# Refining a helical minibinder against a MurR/RpiR regulator

The target is a MurR/RpiR family transcriptional regulator from Spirochaetota, or possibly one domain of it.

Target sequence: MDIISTIKRNLAFLPPIQKKIGSFVISNPQKAINMSISSLTSASGARSEASVVKFYKALGFSGYHEFKVTLATEIANQGQSTPDQFVTILPTDSIFIVRKKIYKSVEHVLDMNNNDLEDDILDKIITLIEQSQRIIILGYGTSSVAAYDLFVKLSRLGFDCHFTTDEHTTAIILGNPREKDILFCFSFSGETKNIVAQASLVKGKIPIICISGEENSQLAQLSDIYFPIQSFETTYRNESIVSRYVQLATIDIIFSCLAQHAGKEAEKRLLNSRKGLSFLKF

Starting 68-residue minibinder: SRRRYEEQAAENDREFRMLLRALERLNRRNPNGDDPEIRRQIADVERQMWQLARKSNQLDAEEALADQ

Predicted complex (target, then binder):
């Protein structure tokens, strides 16, 4: 979390006294981390410590030291601009610390990817899906989570989708591409050998969409549409641990836009899929 | 009591300032952020600061209940 930016964005919505506190913290972050709650009250011009309590609770903090640790960490990172410090999980980290690092990492990676540069690319993807007759979806390992999620969501909207982790079945399908087929690939590295090989089978024959973090990868070079996602690697056991959250968010954007475009027909198909599932419950 | 709360809160604040100074020293020794041993030491100090924040939250919650 970038606490200084968070305070700046929220200043307009804060009550006048809390706005004074926020303005002081933004202007004097080094002083603020060294102040007791009493000193911050006085220095900011607040009338009581209760105003400072309301201030940091409005920002989502449960306590004053929690607020100060977050601010101190932000100040220390401004000269480095590296996410590695809050995503590195050490063997000695408590469950509390691991949880804080994971949630912080997920918040950060979602912020990194929330920008308007991607809207034109998303529009192209949505258009290709709407014009398609068959959607072949690829994703292996951890990317199979996103691939399966897209498969289910598009199927609920009535699209003809194929997803399997069986490479033999995939090769058979891609050996006989149809005119309105599209290929949809999830690979953060863009170097997943099976996906690169499978995309190569249909390069130039059907549109290829990839969701990837690497613009210069083999998969991105094969693709007609490259949708960028940004994430970071951890050097401890959990490579690309947070990238799947961005993939899932991207899927929900695509799903929501497709449902919105189809209007009442989408509502009907979603209702019918719920009815189809109801016989699985007693 | 109120006095015990104030004494423990002051102790927590002193410990927080000590940890903050340790963090500042480590960051000065690693200005590019690329020394893995110093990064490990920074993570350990940050872990201790978060544990202290949790301890302070618990102390504040206990005092709020006692004031009812």
């Amino acid at each position: 979390m970038d606490i200084i930016s968070t305070i700046k964005r929220n200043l307009a919505f804060l009550p006048p006294i809390q706005k004074k506190i926020g303005s002081f913290v933004i202007s004097n972050p080094q002083k603020a981390i060294n102040m007791s709650i009493s000193s911050l009250t006085s220095a900011s011009g607040a009338r009581s410590e209760a105003s400072v309590v309301k201030f940091y609770k409005a920002l989502g903090f449960s306590g004053y030291h929690e607020f100060k640790v977050t601010l101190a960490t932000e100040i220390a990172n401004q000269g480095q601009s590296t996410p590695d410090q809050f995503v590195t999980i050490l063997p000695t980290d408590s469950i509390f610390i691991v949880r804080k690092k994971i949630y912080k990492s997920v918040e950060h990676v979602l912020d990194m990817n929330n920008n308007d540069l991607e809207d034109d690319i998303l529009d192209k993807i949505i258009t290709l899906i709407e014009q398609s007759q068959r959607i072949i979806i690829l994703g292996y390992g951890t990317s199979s989570v996103a691939a399966y999620d897209l498969f289910v969501k598009l199927s609920r909207l009535g699209f003809d989708c194929h997803f399997t982790t069986d490479e033999h079945t995939t090769a058979i399908i891609l050996g006989n591409p149809r005119e309105k087929d599209i290929l949809f690939c999830f690979s953060f590295s863009g170097e997943t050998k099976n996906i690169v090989a499978q995309a190569s089978l249909v390069k130039g024959k059907i549109p290829i969409i990839c969701i990837s973090g690497e613009e210069n990868s083999q998969l991105a070079q094969l693709s007609d549409i490259y949708f960028p996602i940004q994430s970071f690697e951890t050097t401890y056991r959990n490579e690309s641990i947070v990238s799947r959250y961005v993939q899932l968010a991207t899927i929900d954007i695509i799903f929501s836009c497709l449902a919105q475009h189809a209007g009442k027909e989408a509502e009907k198909r979603l209702l019918n899929s719920r009815k189809g599932l109801s016989f699985l419950k007693f | 009591s109120r006095r015990r709360y104030e004494e423990q809160a002051a102790e927590n604040d002193r410990e927080f300032r000590m940890l903050l100074r340790a963090l500042e020293r480590l960051n000065r020794r690693n200005p590019n952020g690329d020394d893995p041993e110093i990064r490990r030491q920074i993570a350990d100090v940050e872990r201790q600061m978060w544990q202290l924040a949790r301890k302070s939250n618990q102390l504040d919650a206990e005092e709020a209940l006692a004031d009812q």

The site centres on a target helix bearing His65, Glu66, Lys68 and Val69, flanked by Ile33, Ser62, Phe96 and Ile97. The binder lays two helices against it. All structures and outcomes here are computed, with each effect judged from a predicted interface rather than measured. Each trial mutates the template, meaning the best design so far.

## Trial 1: R54E

R54E, in the binder's second helix, is expected to hurt. Arg54 rests against target Phe96, and with glutamate the binder has no reliable placement. A shorter, acidic side chain may be a poorer partner for that aromatic ring. The starting design remains the template.

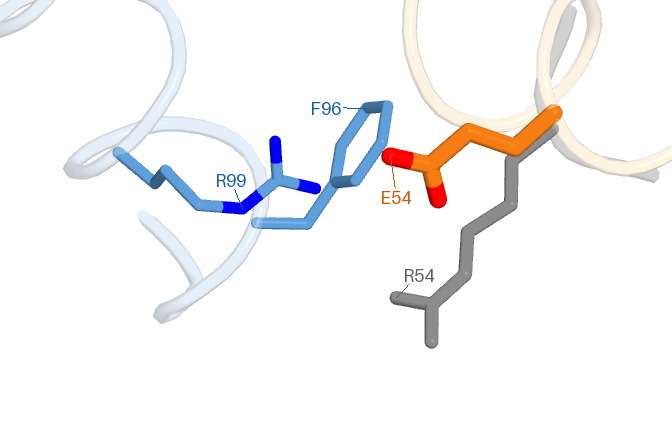
R54E overlaid on the earlier pose near target Phe96 and Arg99, with the old side chain gray, the new one orange and target residues blue. Throughout, dashed lines are the polar contacts of just the one model drawn; the discussion ignores those that don't recur across predictions.

## Trial 2: E46I and R54E

With E46I and R54E together, the modelled interface improves, and both enter the template. Glu46, in the second helix, only grazes target Thr73, whereas Ile46 lightly touches Val69, Thr73 and Ala76. The binder shifts: Glu54 has no lasting contact, Trp50 meets target Thr70, and Asn57 hydrogen-bonds to target Glu66. Since R54E alone is unfavorable, the gain points to isoleucine, which probably suits this largely nonpolar patch better than a charge does.

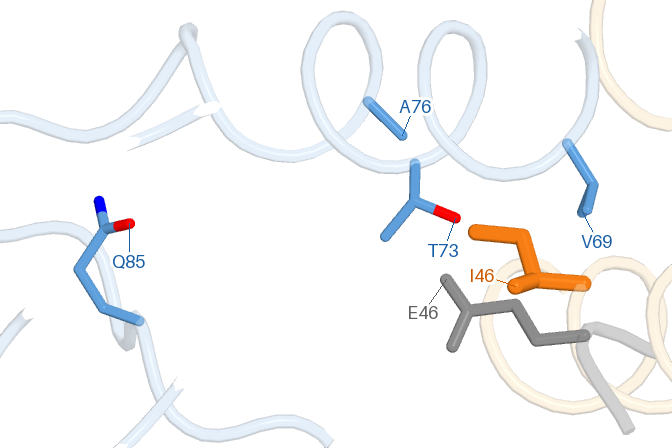
E46I beside target Val69, Thr73, Ala76 and Gln85.

## Trial 3: E54N

E54N is predicted to be harmless but no help, so Glu54 stays. Neither side chain holds on to the target, which may explain the indifference, although the binder moves and its Trp50 leaves target Thr70.

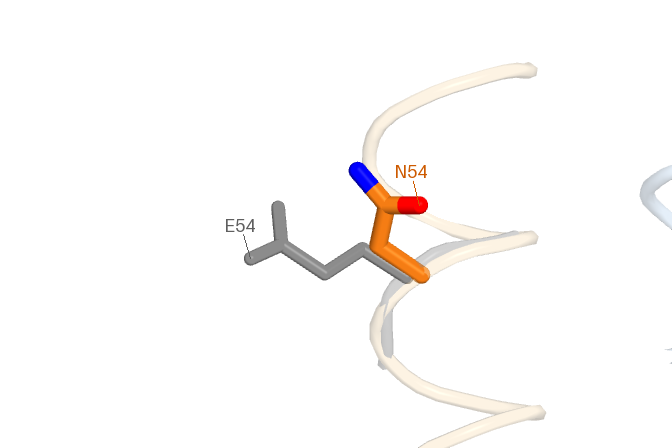
E54N with the old binder overlaid on the new pose and no target residue near enough to draw.

## Trial 4: F16W

The predicted effect of F16W is strongly negative, and it is dropped. Phe16, in the first helix, nestles against target His65, Lys68 and Val69. With tryptophan, no dependable pose emerges, suggesting that the double ring is too bulky here.

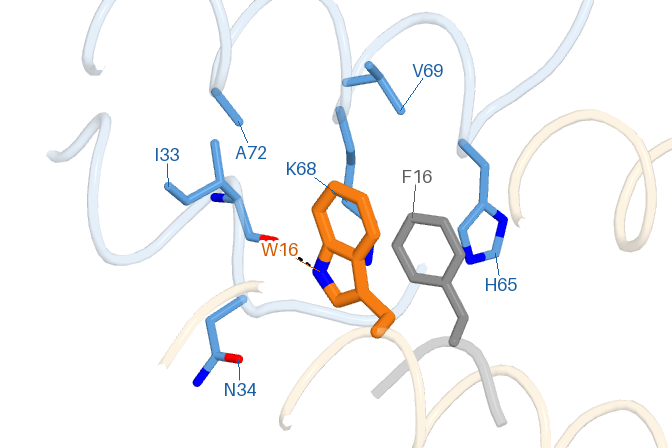
F16W among target Ile33, His65, Lys68 and Val69.

## Trial 5: W50Y and N57Y

Combining W50Y and N57Y makes the modelled interaction weaker, and neither is kept. Binder Trp50 spans target Glu66, Val69, Thr70 and Ile97, while the smaller Tyr50 retains Val69 and hydrogen-bonds to Thr70. Binder Tyr57 reaches target Phe96 but gives up asparagine's hydrogen bonds to Glu66 and the Gly63 backbone. The pose also shifts, and this trial cannot apportion the blame.

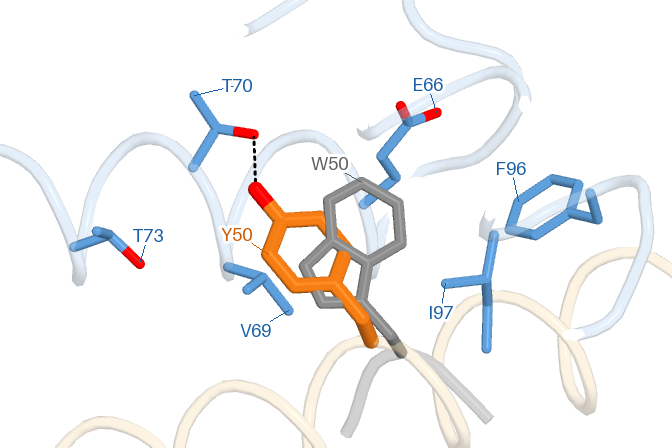
W50Y with target Glu66, Val69, Thr70 and Ile97.

## Trial 6: F16Y

F16Y is expected to help greatly, and it joins the template. Tyrosine preserves phenylalanine's packing against target His65, Lys68 and Val69 and adds a hydrogen bond to the backbone of Ile33. Its hydroxyl plausibly anchors a ring that already fits.

As the binder resettles, its Leu23 and Asn27 reach target Ala76, and its Arg39 forms a salt bridge with target Asp84. Some packing by binder Trp50 and Ala53 is lost.

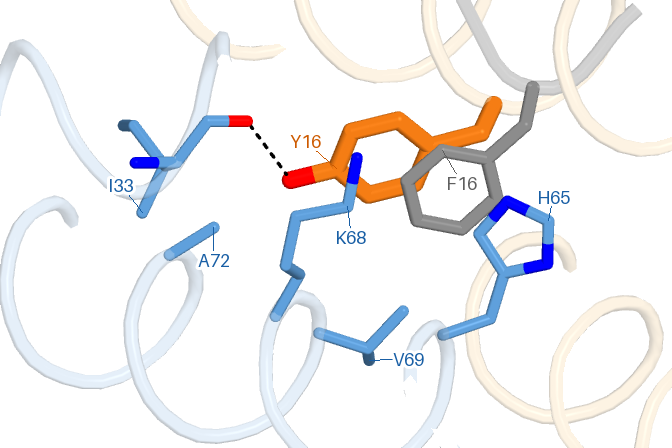
F16Y among target Ile33, His65, Lys68 and Val69.

## Trial 7: A43R and E54N

A43R with E54N leaves the modelled interface about as good as before, and the template stands. Binder Ala43 lies against target Gln85, whereas Arg43 only brushes Pro83. Position 54 trades target Ser94 and Phe96 for a hydrogen bond to Thr88. Gains and losses in the shifted pose appear to cancel.

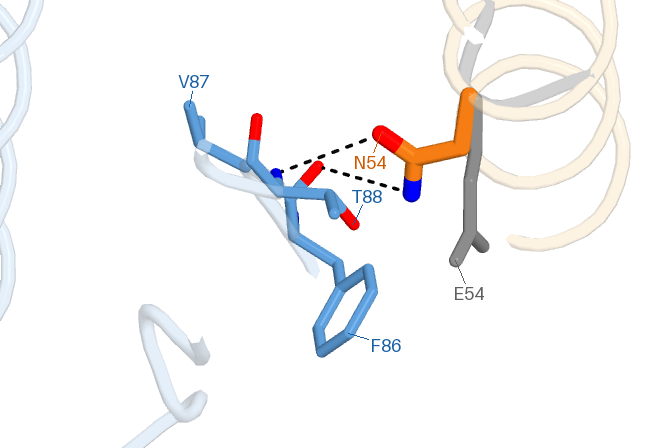
E54N near target Phe86, Val87 and Thr88, with the old binder overlaid on the new pose.

## Trial 8: D13V and I46V

Under D13V and I46V, the modelled interface deteriorates sharply, so both are discarded. In the template, Asp13 skims target His65 and Lys68, and Ile46 sits against target Thr73 and Gln85. The variant cannot be placed with confidence. Losing a negative charge near the lysine, shortening a hydrophobic side chain, or both could be responsible.

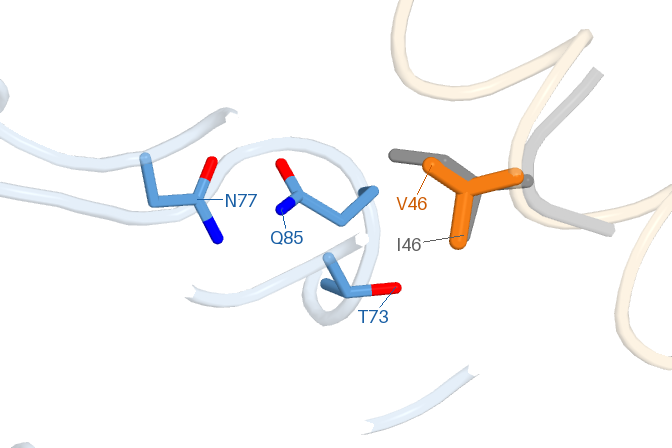
I46V beside target Thr73, Asn77 and Gln85.

## Trial 9: R47L

R47L is predicted to be harmful and is set aside. Arg47 makes only glancing contact with target Leu90 and Asp93, as leucine does with Lys101, which explains little. The cost may be indirect: despite new contacts elsewhere, binder Trp50 loses target Val69 and binder Leu20 loses target Asn34.

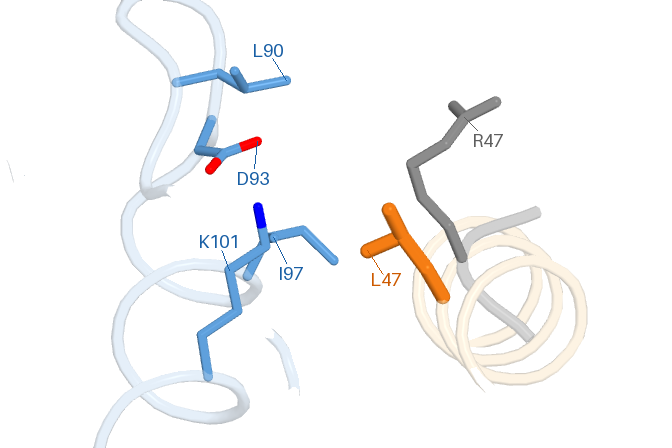
R47L with target Leu90, Asp93, Ile97 and Lys101.

## Trial 10: N57K

With N57K, the modelled interaction gets much weaker, and the template is unchanged. Asn57 rests on target Ser62 and hydrogen-bonds to Glu66 and the Gly63 backbone. Lysine forfeits these bonds and brings a positive charge near target Arg99, probably adding repulsion.

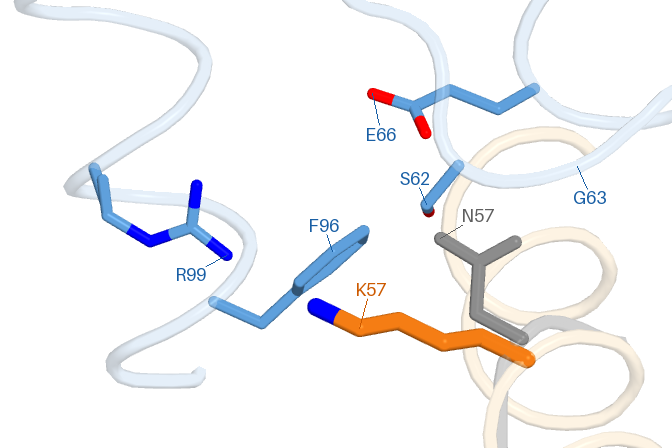
N57K near target Ser62, Gly63, Glu66 and Arg99.

## Trial 11: I42R

The predicted effect of I42R is neutral, and it is not adopted. Ile42 has no regular partner on the target, whereas arginine hydrogen-bonds to target Asn77 and the Ala76 backbone and lies along Gln80. The cost of ordering and desolvating a flexible, charged side chain may offset these additions.

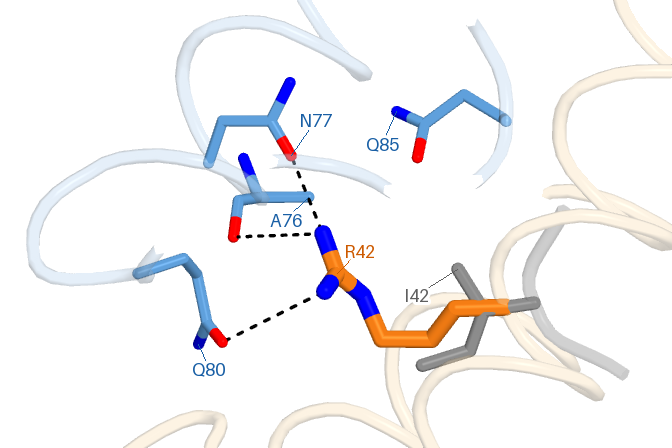
I42R beside target Ala76, Asn77 and Gln80.

## Trial 12: A53E

A53E is expected to hurt badly, so alanine stays. Ala53 tucks against target Glu66 and Phe96, and the glutamate variant finds no convincing pose. Crowding and repulsion from target Glu66 are both likely causes.

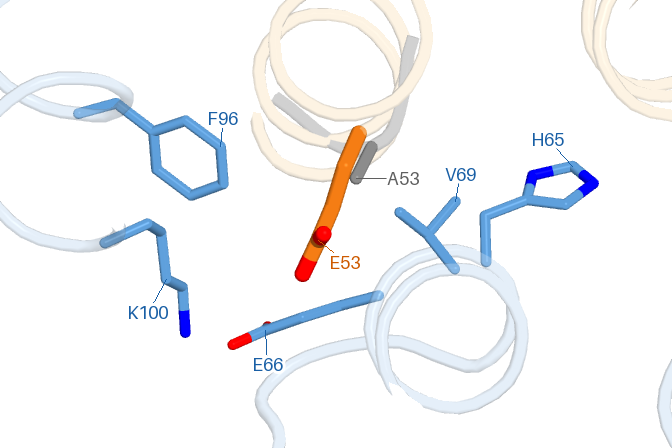
A53E overlaid on the earlier pose, with target His65, Glu66, Val69 and Phe96.

## Trial 13: N57Q

N57Q is predicted to be very harmful and is rejected. Glutamine carries the same amide as asparagine, yet it loses the hydrogen bonds to target Gly63 and Glu66 and merely grazes Ser62 and Phe96. One extra methylene apparently puts the amide out of register.

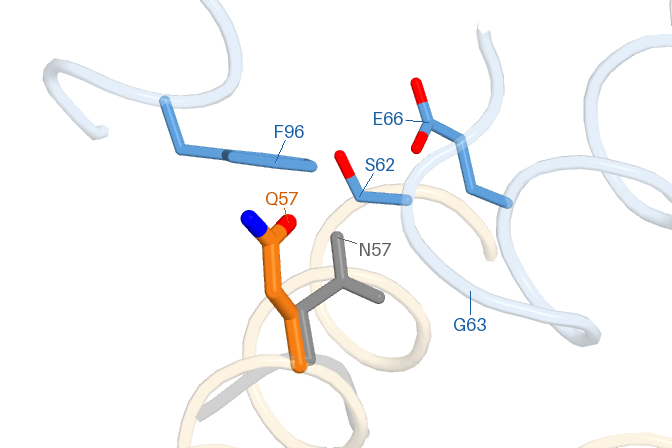
N57Q near target Ser62, Gly63, Glu66 and Phe96.

## Trial 14: N27V

N27V makes the modelled interaction stronger and is carried forward. Both side chains meet target Ala76 from the first helix, and the salt bridge from binder Arg39 to target Asp84 disappears. No new contact accounts for the gain, but nonpolar valine may better match alanine's methyl group.

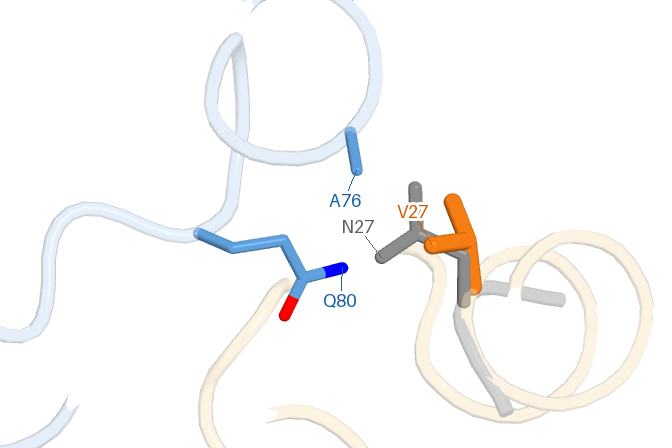
N27V beside target Ala76 and Gln80.

## Trial 15: N57Y

On its own, N57Y has a negative predicted effect, so Asn57 remains. Tyrosine leans on target Ser62 and Phe96 without the hydrogen bonds to Gly63 and Glu66, and binder Trp50 loses target Thr70. Aromatic packing seems a poor substitute for those bonds, which may also partly explain trial 5.

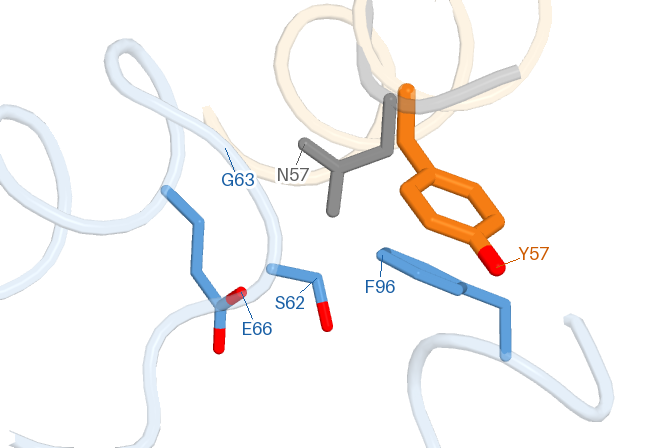
N57Y near target Ser62, Gly63, Glu66 and Phe96.

## Trial 16: A43V and N57Y

When A43V accompanies N57Y, the modelled interface deteriorates, and neither is retained. Ala43 has no persistent contact in this template, while Val43 reaches target Gln85. Binder Tyr57 again lacks asparagine's hydrogen bonds, and the added packing apparently cannot compensate.

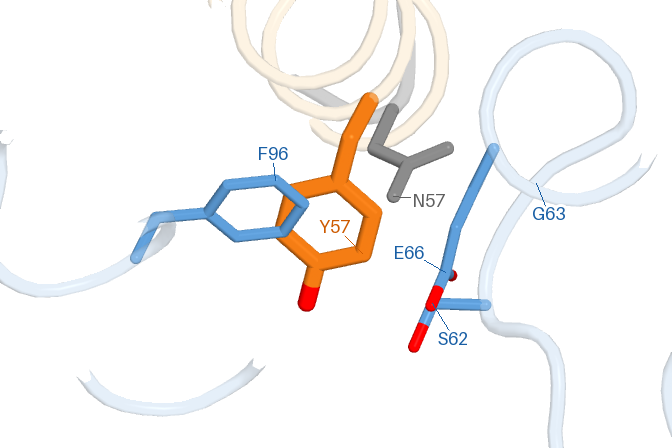
N57Y in the double mutant, with target Ser62, Gly63, Glu66 and Phe96.

## What this target wants from a binder

The best design comes from trial 14 and carries F16Y, N27V, E46I and R54E. Its interface is confidently modelled and predicted to be far better than the starting one.

Final sequence: SRRRYEEQAAENDREYRMLLRALERLVRRNPNGDDPEIRRQIADVIRQMWQLAEKSNQLDAEEALADQ

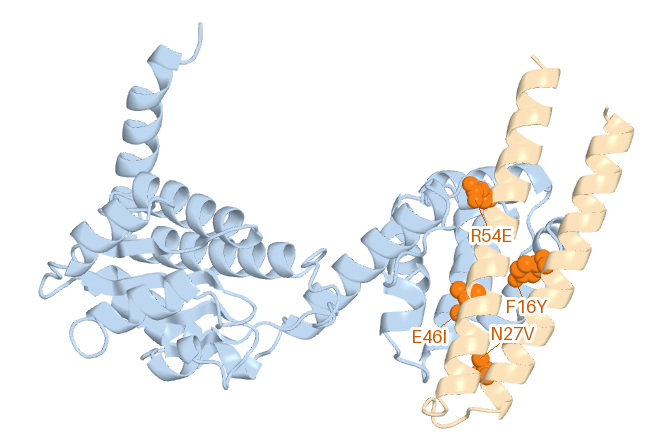
The final complex, with the target pale blue, the binder pale orange and side chains that differ from the start as orange spheres.

On the binder's first helix, the predictions favor tyrosine at 16, covering target His65, Lys68 and Val69 while bonding to the Ile33 backbone. Nonpolar side chains extend this face, with Leu20 against target Ile33 and Asn34, and Leu23 and Val27 against target Ala76.

On the second helix, they favor isoleucine at 46 beside target Thr73, a small alanine at 53, and asparagine at 57 to bond with target Gly63 and Glu66. Binder Met49 and Trp50 cover target Val69, and binder Ser56 bonds to target His65, though none of these is tested alone.

The predictions argue against tryptophan at 16, leucine at 47, glutamate at 53, the D13V and I46V pair, and lysine, glutamine or tyrosine at 57. Extra polar contacts at the rim, as from Arg42, bring no expected benefit. Overall, they favor close nonpolar packing along the target helix, secured by well-placed hydrogen bonds to the target's backbone.